Binding to this patch of protein surface poses a mixed chemical problem. The target is the Cu-Zn superoxide dismutase of Rhizobiaceae, an enzyme that disposes of superoxide. Part of the site is greasy, with F100, L101, P106, F127 and F130 offering rings and aliphatic surface. Around these lie polar and charged groups, including Q114, R123, Q125, N128 and S129, and stretches of strand whose backbone can still form hydrogen bonds. A binder has to cover the greasy part with matching side chains while giving the polar part suitable partners.

Target sequence, superoxide dismutase: MMRTMIAIACAAGMAGAASAQQSSQTATAEFVGKDGTDIGRATLTAGGKGVLIEMEISGLPKDTWVAFHAHEMGRCDPKDGFESAGKHFAGEDENAEHGFLASNGPHAGDMPNQYVGADGTLRAQVFNSFVSLDDRATALRGRALVIHVHSDDNRSQPSGDAGDRLACAVVK

The binder is a 65-residue miniprotein: two helices joined by a short loop. At the start, helix 1 placed L10, Q17, M20, H21, L24 and R28 against the target, and helix 2 placed L39, L42, I46, Y49, Q50, Q53, R54 and Q57 there. A34, in the loop, touched the target's S103.

Starting binder sequence: QDPEFEKEFLKQLLQMQMEMHELLYELRKGGGKADPKLLAELKKKIEEYQKVQREMQERIAKAAQ

Here is the predicted structure of the unmutated complex.
Amino acid sequence: MMRTMIAIACAAGMAGAASAQQSSQTATAEFVGKDGTDIGRATLTAGGKGVLIEMEISGLPKDTWVAFHAHEMGRCDPKDGFESAGKHFAGEDENAEHGFLASNGPHAGDMPNQYVGADGTLRAQVFNSFVSLDDRATALRGRALVIHVHSDDNRSQPSGDAGDRLACAVVK
Amino acid sequence: QDPEFEKEFLKQLLQMQMEMHELLYELRKGGGKADPKLLAELKKKIEEYQKVQREMQERIAKAAQ
Repeated sequence: MMRTMIAIACAAGMAGAASAQQSSQTATAEFVGKDGTDIGRATLTAGGKGVLIEMEISGLPKDTWVAFHAHEMGRCDPKDGFESAGKHFAGEDENAEHGFLASNGPHAGDMPNQYVGADGTLRAQVFNSFVSLDDRATALRGRALVIHVHSDDNRSQPSGDAGDRLACAVVK
Repeated sequence: QDPEFEKEFLKQLLQMQMEMHELLYELRKGGGKADPKLLAELKKKIEEYQKVQREMQERIAKAAQ
């Protein structure tokens, strides 16, 4: 049994990483770009009514708006253009449409477009009240955060005409 | 930048997202037929949110220099 000393934590004797009861839990996500290199990270903090996502990602297209979404699968394989991350994370309503402006939307993982500065770096603080870190149907942990090449038009199906995936990070 | 400044921006962004959430909730009560006035208001709120976030990003970037 690897790391038996972790099992000494009073809260859990189960195998693997035990998550102690932490009401203000945090998570992290390391972004990889299309060439597989590390280009940034996010820190996620659970609040009483959602999740605060703080991130800094470099090497992105300069002086433009890009789409930012949570995706269903926690896999970021640059070799398939991050298709491994799957579709947008819908949350509790599996039948929800994409986009804030769609009549039957949004997905829980839909978030506002983000601006990439003149140095090619996205610096953002995003609060999402439709998600949690660990509450089953709304949980972000174990899913992916994805940056797209274009901005989200907030209504086109299935992805807001956001285009190719430029960066991906698994929430852990 | 100082922690008080960032706290104020986060508070503003949270309030704006809660207002967007309320609009989205009202739109869904329409049974799939979106009220054009609510959609226009939501679009305005999205634009306002993006302005505030860009301002925050620019100030954070300046502080990192």

Both the structures and the judgments of binding below were computed, and no experiment has tested them. Each step altered the running best at one position, so it helps to pause at each substitution and guess what it will do.

The first step was Q17->I, in the middle of helix 1. It is disfavored by the calculation, and the starting design remained the running best. The binder's Q17 had lain against the target's F127 and formed a hydrogen bond to that residue's backbone. For I17 the model gave no reliable placement, so its new contacts are unknown. Isoleucine can still offer greasy surface to a phenylalanine, but its side chain cannot hydrogen-bond, and that is the likely cost.

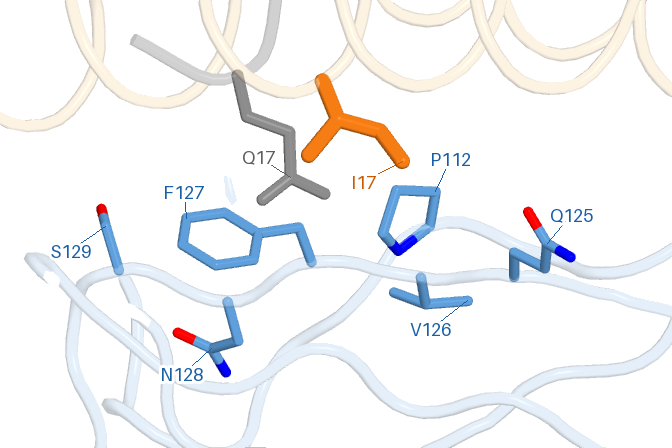
Close-up of Q17->I with target residues P112, Q125, V126, F127, N128 and S129; the old side chain is gray, the new one orange and the target's residues blue. Only one of the repeated predictions is pictured each time, with dashes for its possible hydrogen bonds; a bond that most other predictions lack is treated as absent in the text.

Next came Y49->F, on helix 2. The variant is a poorer predicted binder, so the running best did not change. Y49 had rested on the target's P112, and the position of F49 could not be modeled with confidence. The two side chains differ only by a hydroxyl group, so the loss probably reflects the missing polar group, although no hydrogen bond from Y49 was seen in the design at that point.

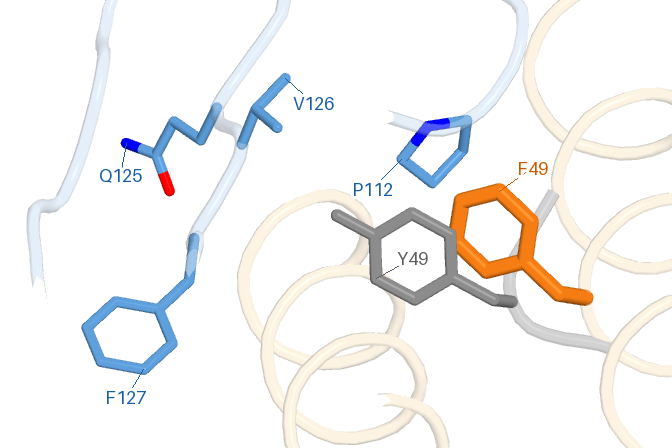
Close-up of Y49->F with target residues P112, Q125, V126 and F127.

The third step was R54->Y, further along helix 2. It comes out level in the prediction, and the running best was kept. R54 had covered the target's W65 and Y115, and Y54 covered the same two residues. An aromatic ring and a long charged chain seem able to do this job about equally well.

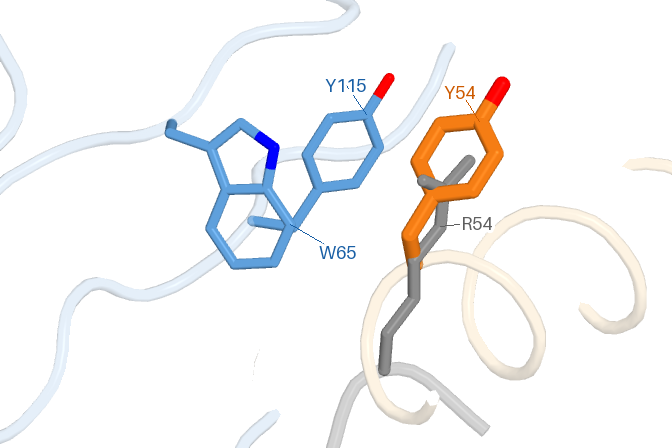
Close-up of R54->Y with target residues W65 and Y115.

Then E6->M was made near the start of helix 1. The substitution is favored by the calculation, and it became the new running best. The contacts do not explain why. Neither E6 nor M6 held a steady contact with the target, and two hydrogen bonds elsewhere disappeared from the model: R28 to the backbone of P106, and Q57 to the backbone of Y115. The gain is best recorded as unexplained.

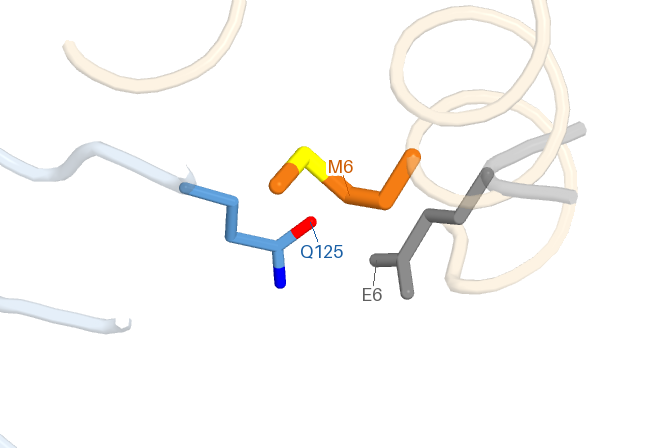
Close-up of E6->M with target residue Q125.

With M6 in place, the next substitution was Q53->M on helix 2. This one is predicted to bind worse, and the running best stayed as it was. Q53 had lain along the target's Q114, hydrogen-bonded to it, and formed another hydrogen bond to the backbone of Y115. M53 had no dependable modeled position. Methionine is similar in length but lacks the amide, so lost hydrogen bonding is the plausible reason.

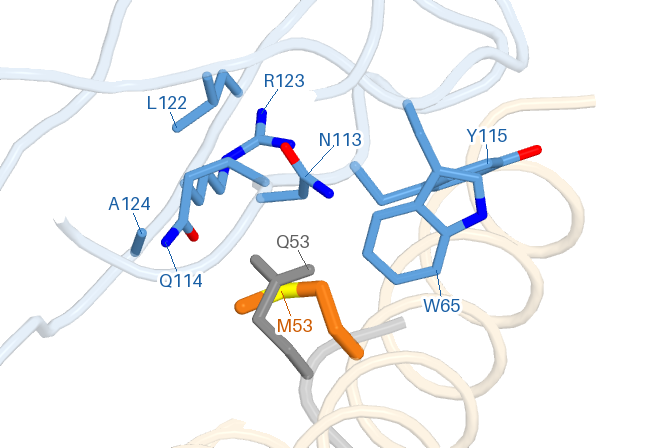
Close-up of Q53->M with target residues W65, N113, Q114, Y115, L122, R123 and A124.

Position 17 was then revisited with Q17->W. The change is predicted to destabilize the complex, and it was not carried forward. As before, the residue being replaced touched F127 and hydrogen-bonded to its backbone, and the model was unsure where the new side chain would sit. Isoleucine and tryptophan differ greatly in size and shape, yet both fell behind. What they share is the loss of glutamine's amide, which fits the earlier inference.

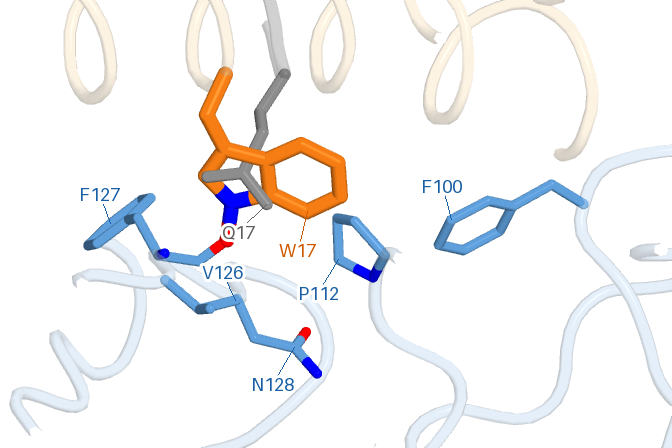
Close-up of Q17->W with target residues F100, P112, V126, F127 and N128.

The next step was Q57->E, near the end of helix 2. It comes out behind in the prediction, leaving the running best in place. Q57 had touched Y115 and R123 and hydrogen-bonded to the backbone of R123, while E57 could not be placed reliably. Glutamine and glutamate are nearly the same size, so the trouble probably lies in trading a neutral amide for a negative charge. Having the positively charged R123 close by was evidently not enough to make up for it.

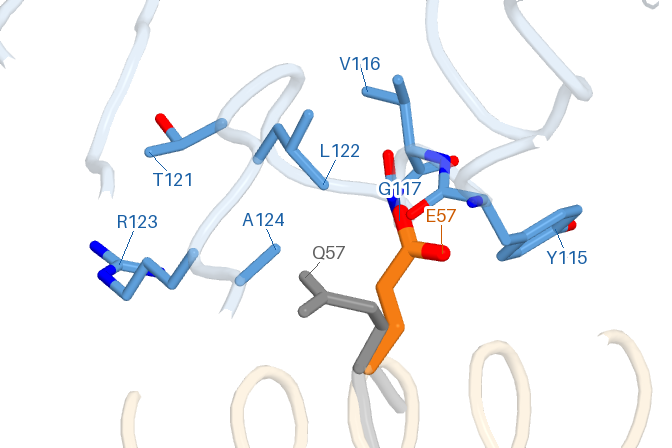
Close-up of Q57->E, with the variant laid onto the earlier design's pose, and target residues Y115, V116, G117, T121, L122, R123 and A124.

K43->L followed, also on helix 2. The calculation disfavors it strongly, and the running best was retained. K43 had touched the target's L101, and L43 had no trustworthy placement. On paper, a leucine facing a leucine looks like a good match, so the contacts do not account for so large a loss.

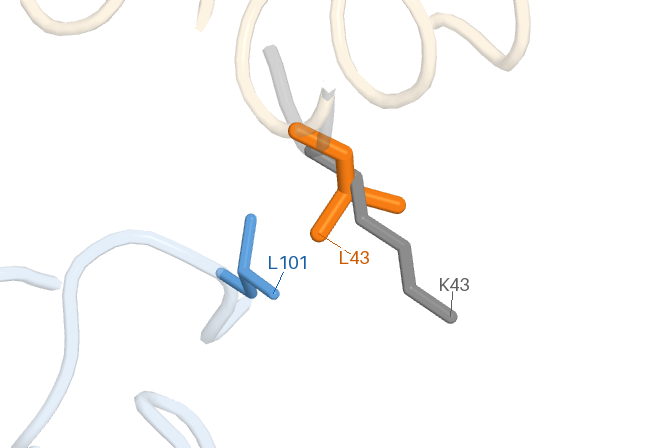
Close-up of K43->L with target residue L101.

On helix 1, the substitution E19->F came next. It is a far poorer predicted binder, and the design before it was kept. E19 had made no steady contact with the target, and the model did not settle on a position for F19. A large greasy ring had no established partner here, which may be part of the problem, but the contacts cannot explain the size of the drop.

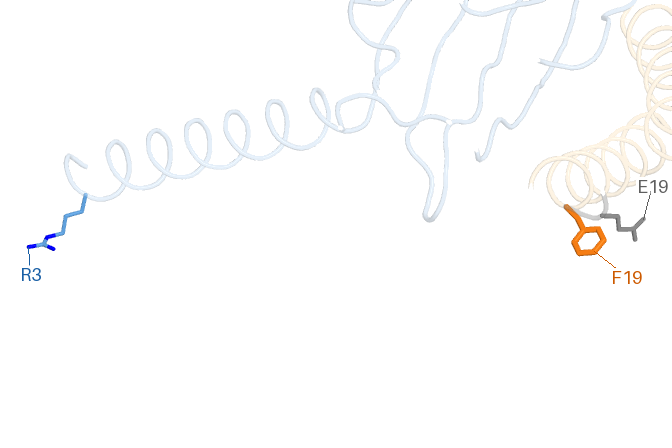
Close-up of E19->F with target residue R3.

K29->R was tried at the end of helix 1. It makes almost no difference to predicted binding, and the running best was left alone. Neither side chain held a steady contact with the target, and both carry a positive charge, so a flat result is unsurprising.

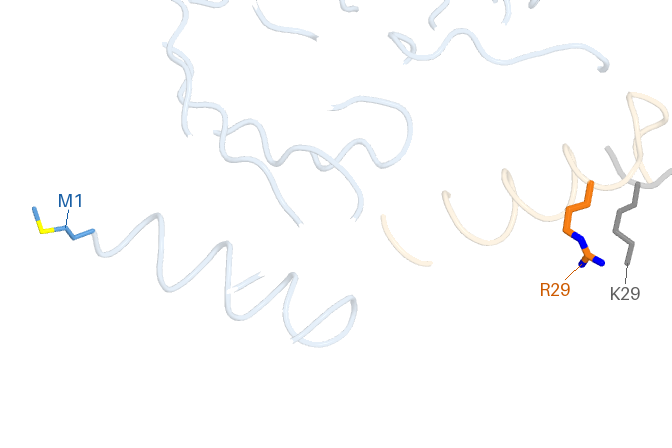
Close-up of K29->R with target residue M1.

Next, Y25->H was made on helix 1. It is predicted to bind far better, and it became the new running best. Y25 had no steady contact with the target. H25 formed a hydrogen bond to S129 and lay against F130. Nearby, H21 now touched F127 and R28 touched F130. Histidine is both aromatic and polar, which plausibly suits a phenylalanine beside a serine.

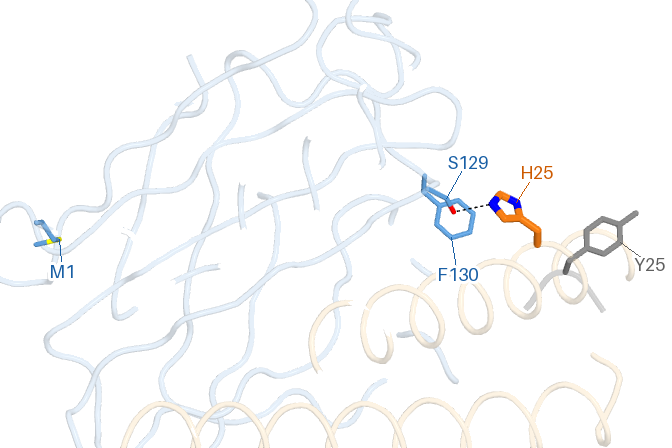
Close-up of Y25->H with target residues M1, S129 and F130.

I46->V, in the middle of helix 2, was the following step. It is predicted to destabilize the complex severely, so the version with H25 remained the running best. I46 had filled space against F100 and L101, and V46 could not be positioned with confidence. Valine is just as greasy but one carbon smaller, so poorer filling of this greasy spot is the likely reason.

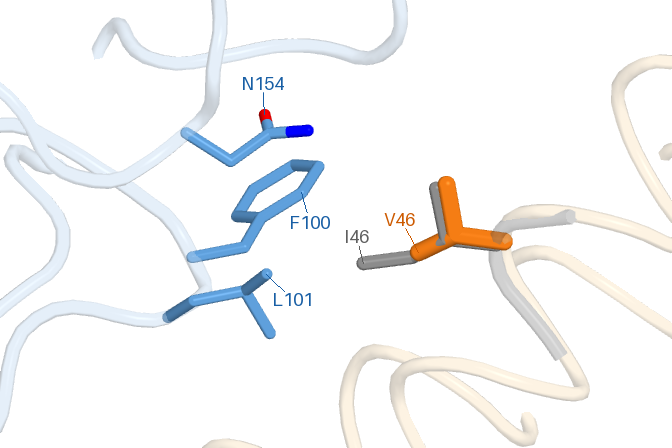
Close-up of I46->V with target residues F100, L101 and N154.

Then came L10->N, on helix 1. It comes out far ahead in the prediction and became the new running best. L10 had touched the target's Q125, and N10 touched it too. Polar asparagine is plausibly a better neighbor for glutamine than leucine is. Contacts also appeared elsewhere: D2 formed a salt bridge with R123, and M6 now lay against R123. How much each of these changes contributed cannot be separated.

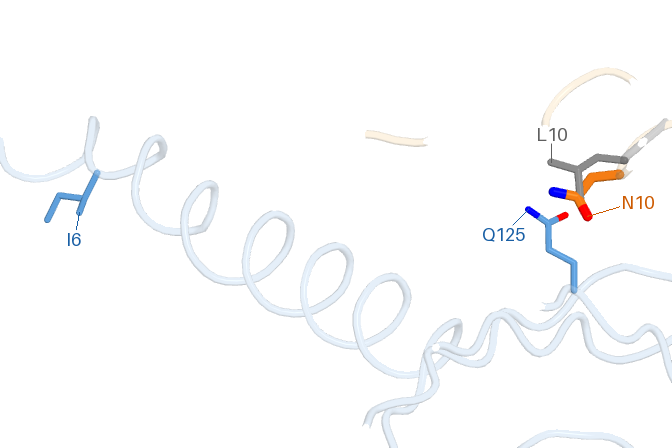
Close-up of L10->N with target residues I6 and Q125.

Position 54 came up again with R54->K. The result is a predicted tie, and the running best was unchanged. Lysine kept the contacts with W65 and Y115. Together with the earlier tyrosine result, this suggests that several long or broad side chains can serve here.

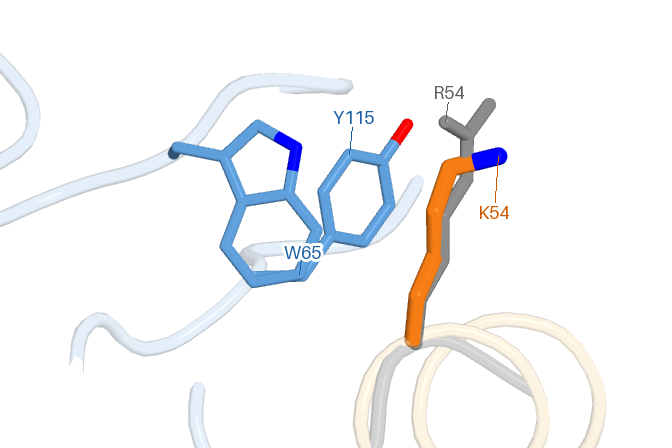
Close-up of R54->K with target residues W65 and Y115.

On helix 1, M18->F was next. Predicted binding hardly moves, and M18 was kept. Both side chains lay against F127, and since both are large and greasy, one probably replaces the other at little cost.

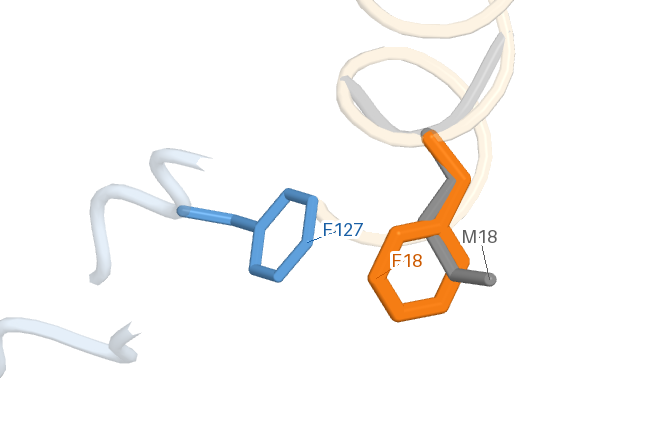
Close-up of M18->F with target residue F127.

Last came D2->E, ahead of helix 1. The calculation rates the two versions about equal, and the running best kept its aspartate. D2 had formed a salt bridge with R123, whereas E2 made only slight contact with Q125. The charge is the same in both, but the salt bridge was gone from the model and the prediction barely noticed, so that bridge should not be given much credit.

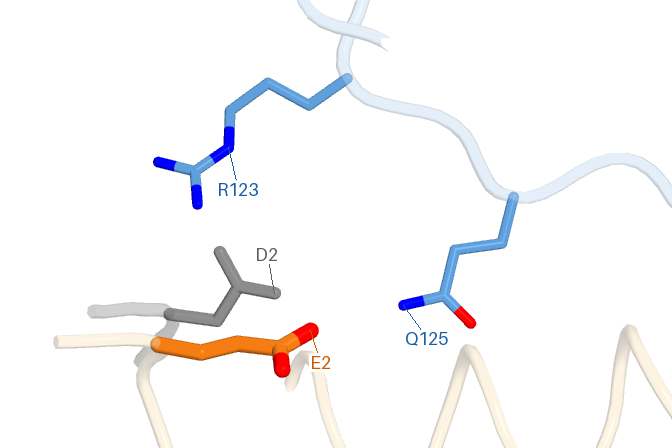
Close-up of D2->E with target residues R123 and Q125.

The overall best is therefore the design carrying E6->M, Y25->H and L10->N, and it is predicted to bind far better than the start.

Final binder sequence: QDPEFMKEFNKQLLQMQMEMHELLHELRKGGGKADPKLLAELKKKIEEYQKVQREMQERIAKAAQ

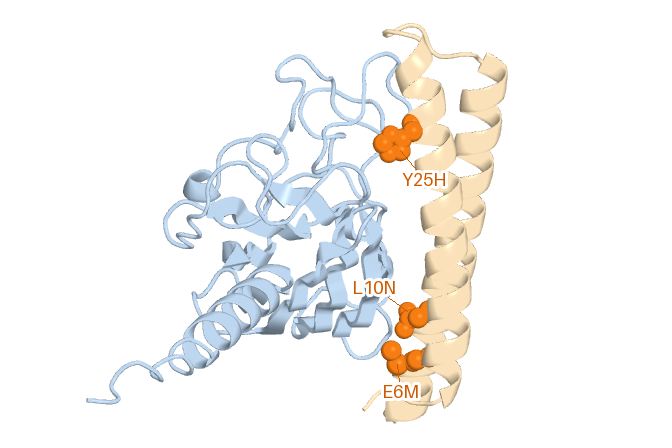
The whole final complex, with the target in pale blue, the binder in pale orange and the side chains that differ from the start shown as orange spheres.

What does this target want from a binder? Over F100 and L101, the predictions favor close-fitting greasy side chains. L39, L42 and I46 supply them from helix 2, and at position 46 even the small trim to valine was heavily disfavored. Along the strands, they favor neutral side chains that can hydrogen-bond. Q17 reaches the backbone of Q125 and F127, Q53 reaches Q114 and the backbone of Y115, and Q57 reaches the backbone of R123. Greasy replacements at 17 and 53, and a charged one at 57, all lost ground. Y49 belongs with this group, since in the final model it hydrogen-bonds to Q114 and its hydroxyl appears worth keeping.

Near S129 and F130, a side chain both polar and aromatic is favored, as H25 shows. Facing Q125, asparagine was favored over leucine at position 10, though contacts gained elsewhere may share the credit. Positions 18 and 54 look forgiving as long as the side chain still covers its neighbors: methionine or phenylalanine at 18, and arginine, lysine or tyrosine at 54.

The predictions also advise against adding greasy bulk merely because it is greasy, as E19->F and K43->L both fell far behind for reasons the contacts leave open. M6 should be kept on the strength of its predicted gain, without claiming to know its cause.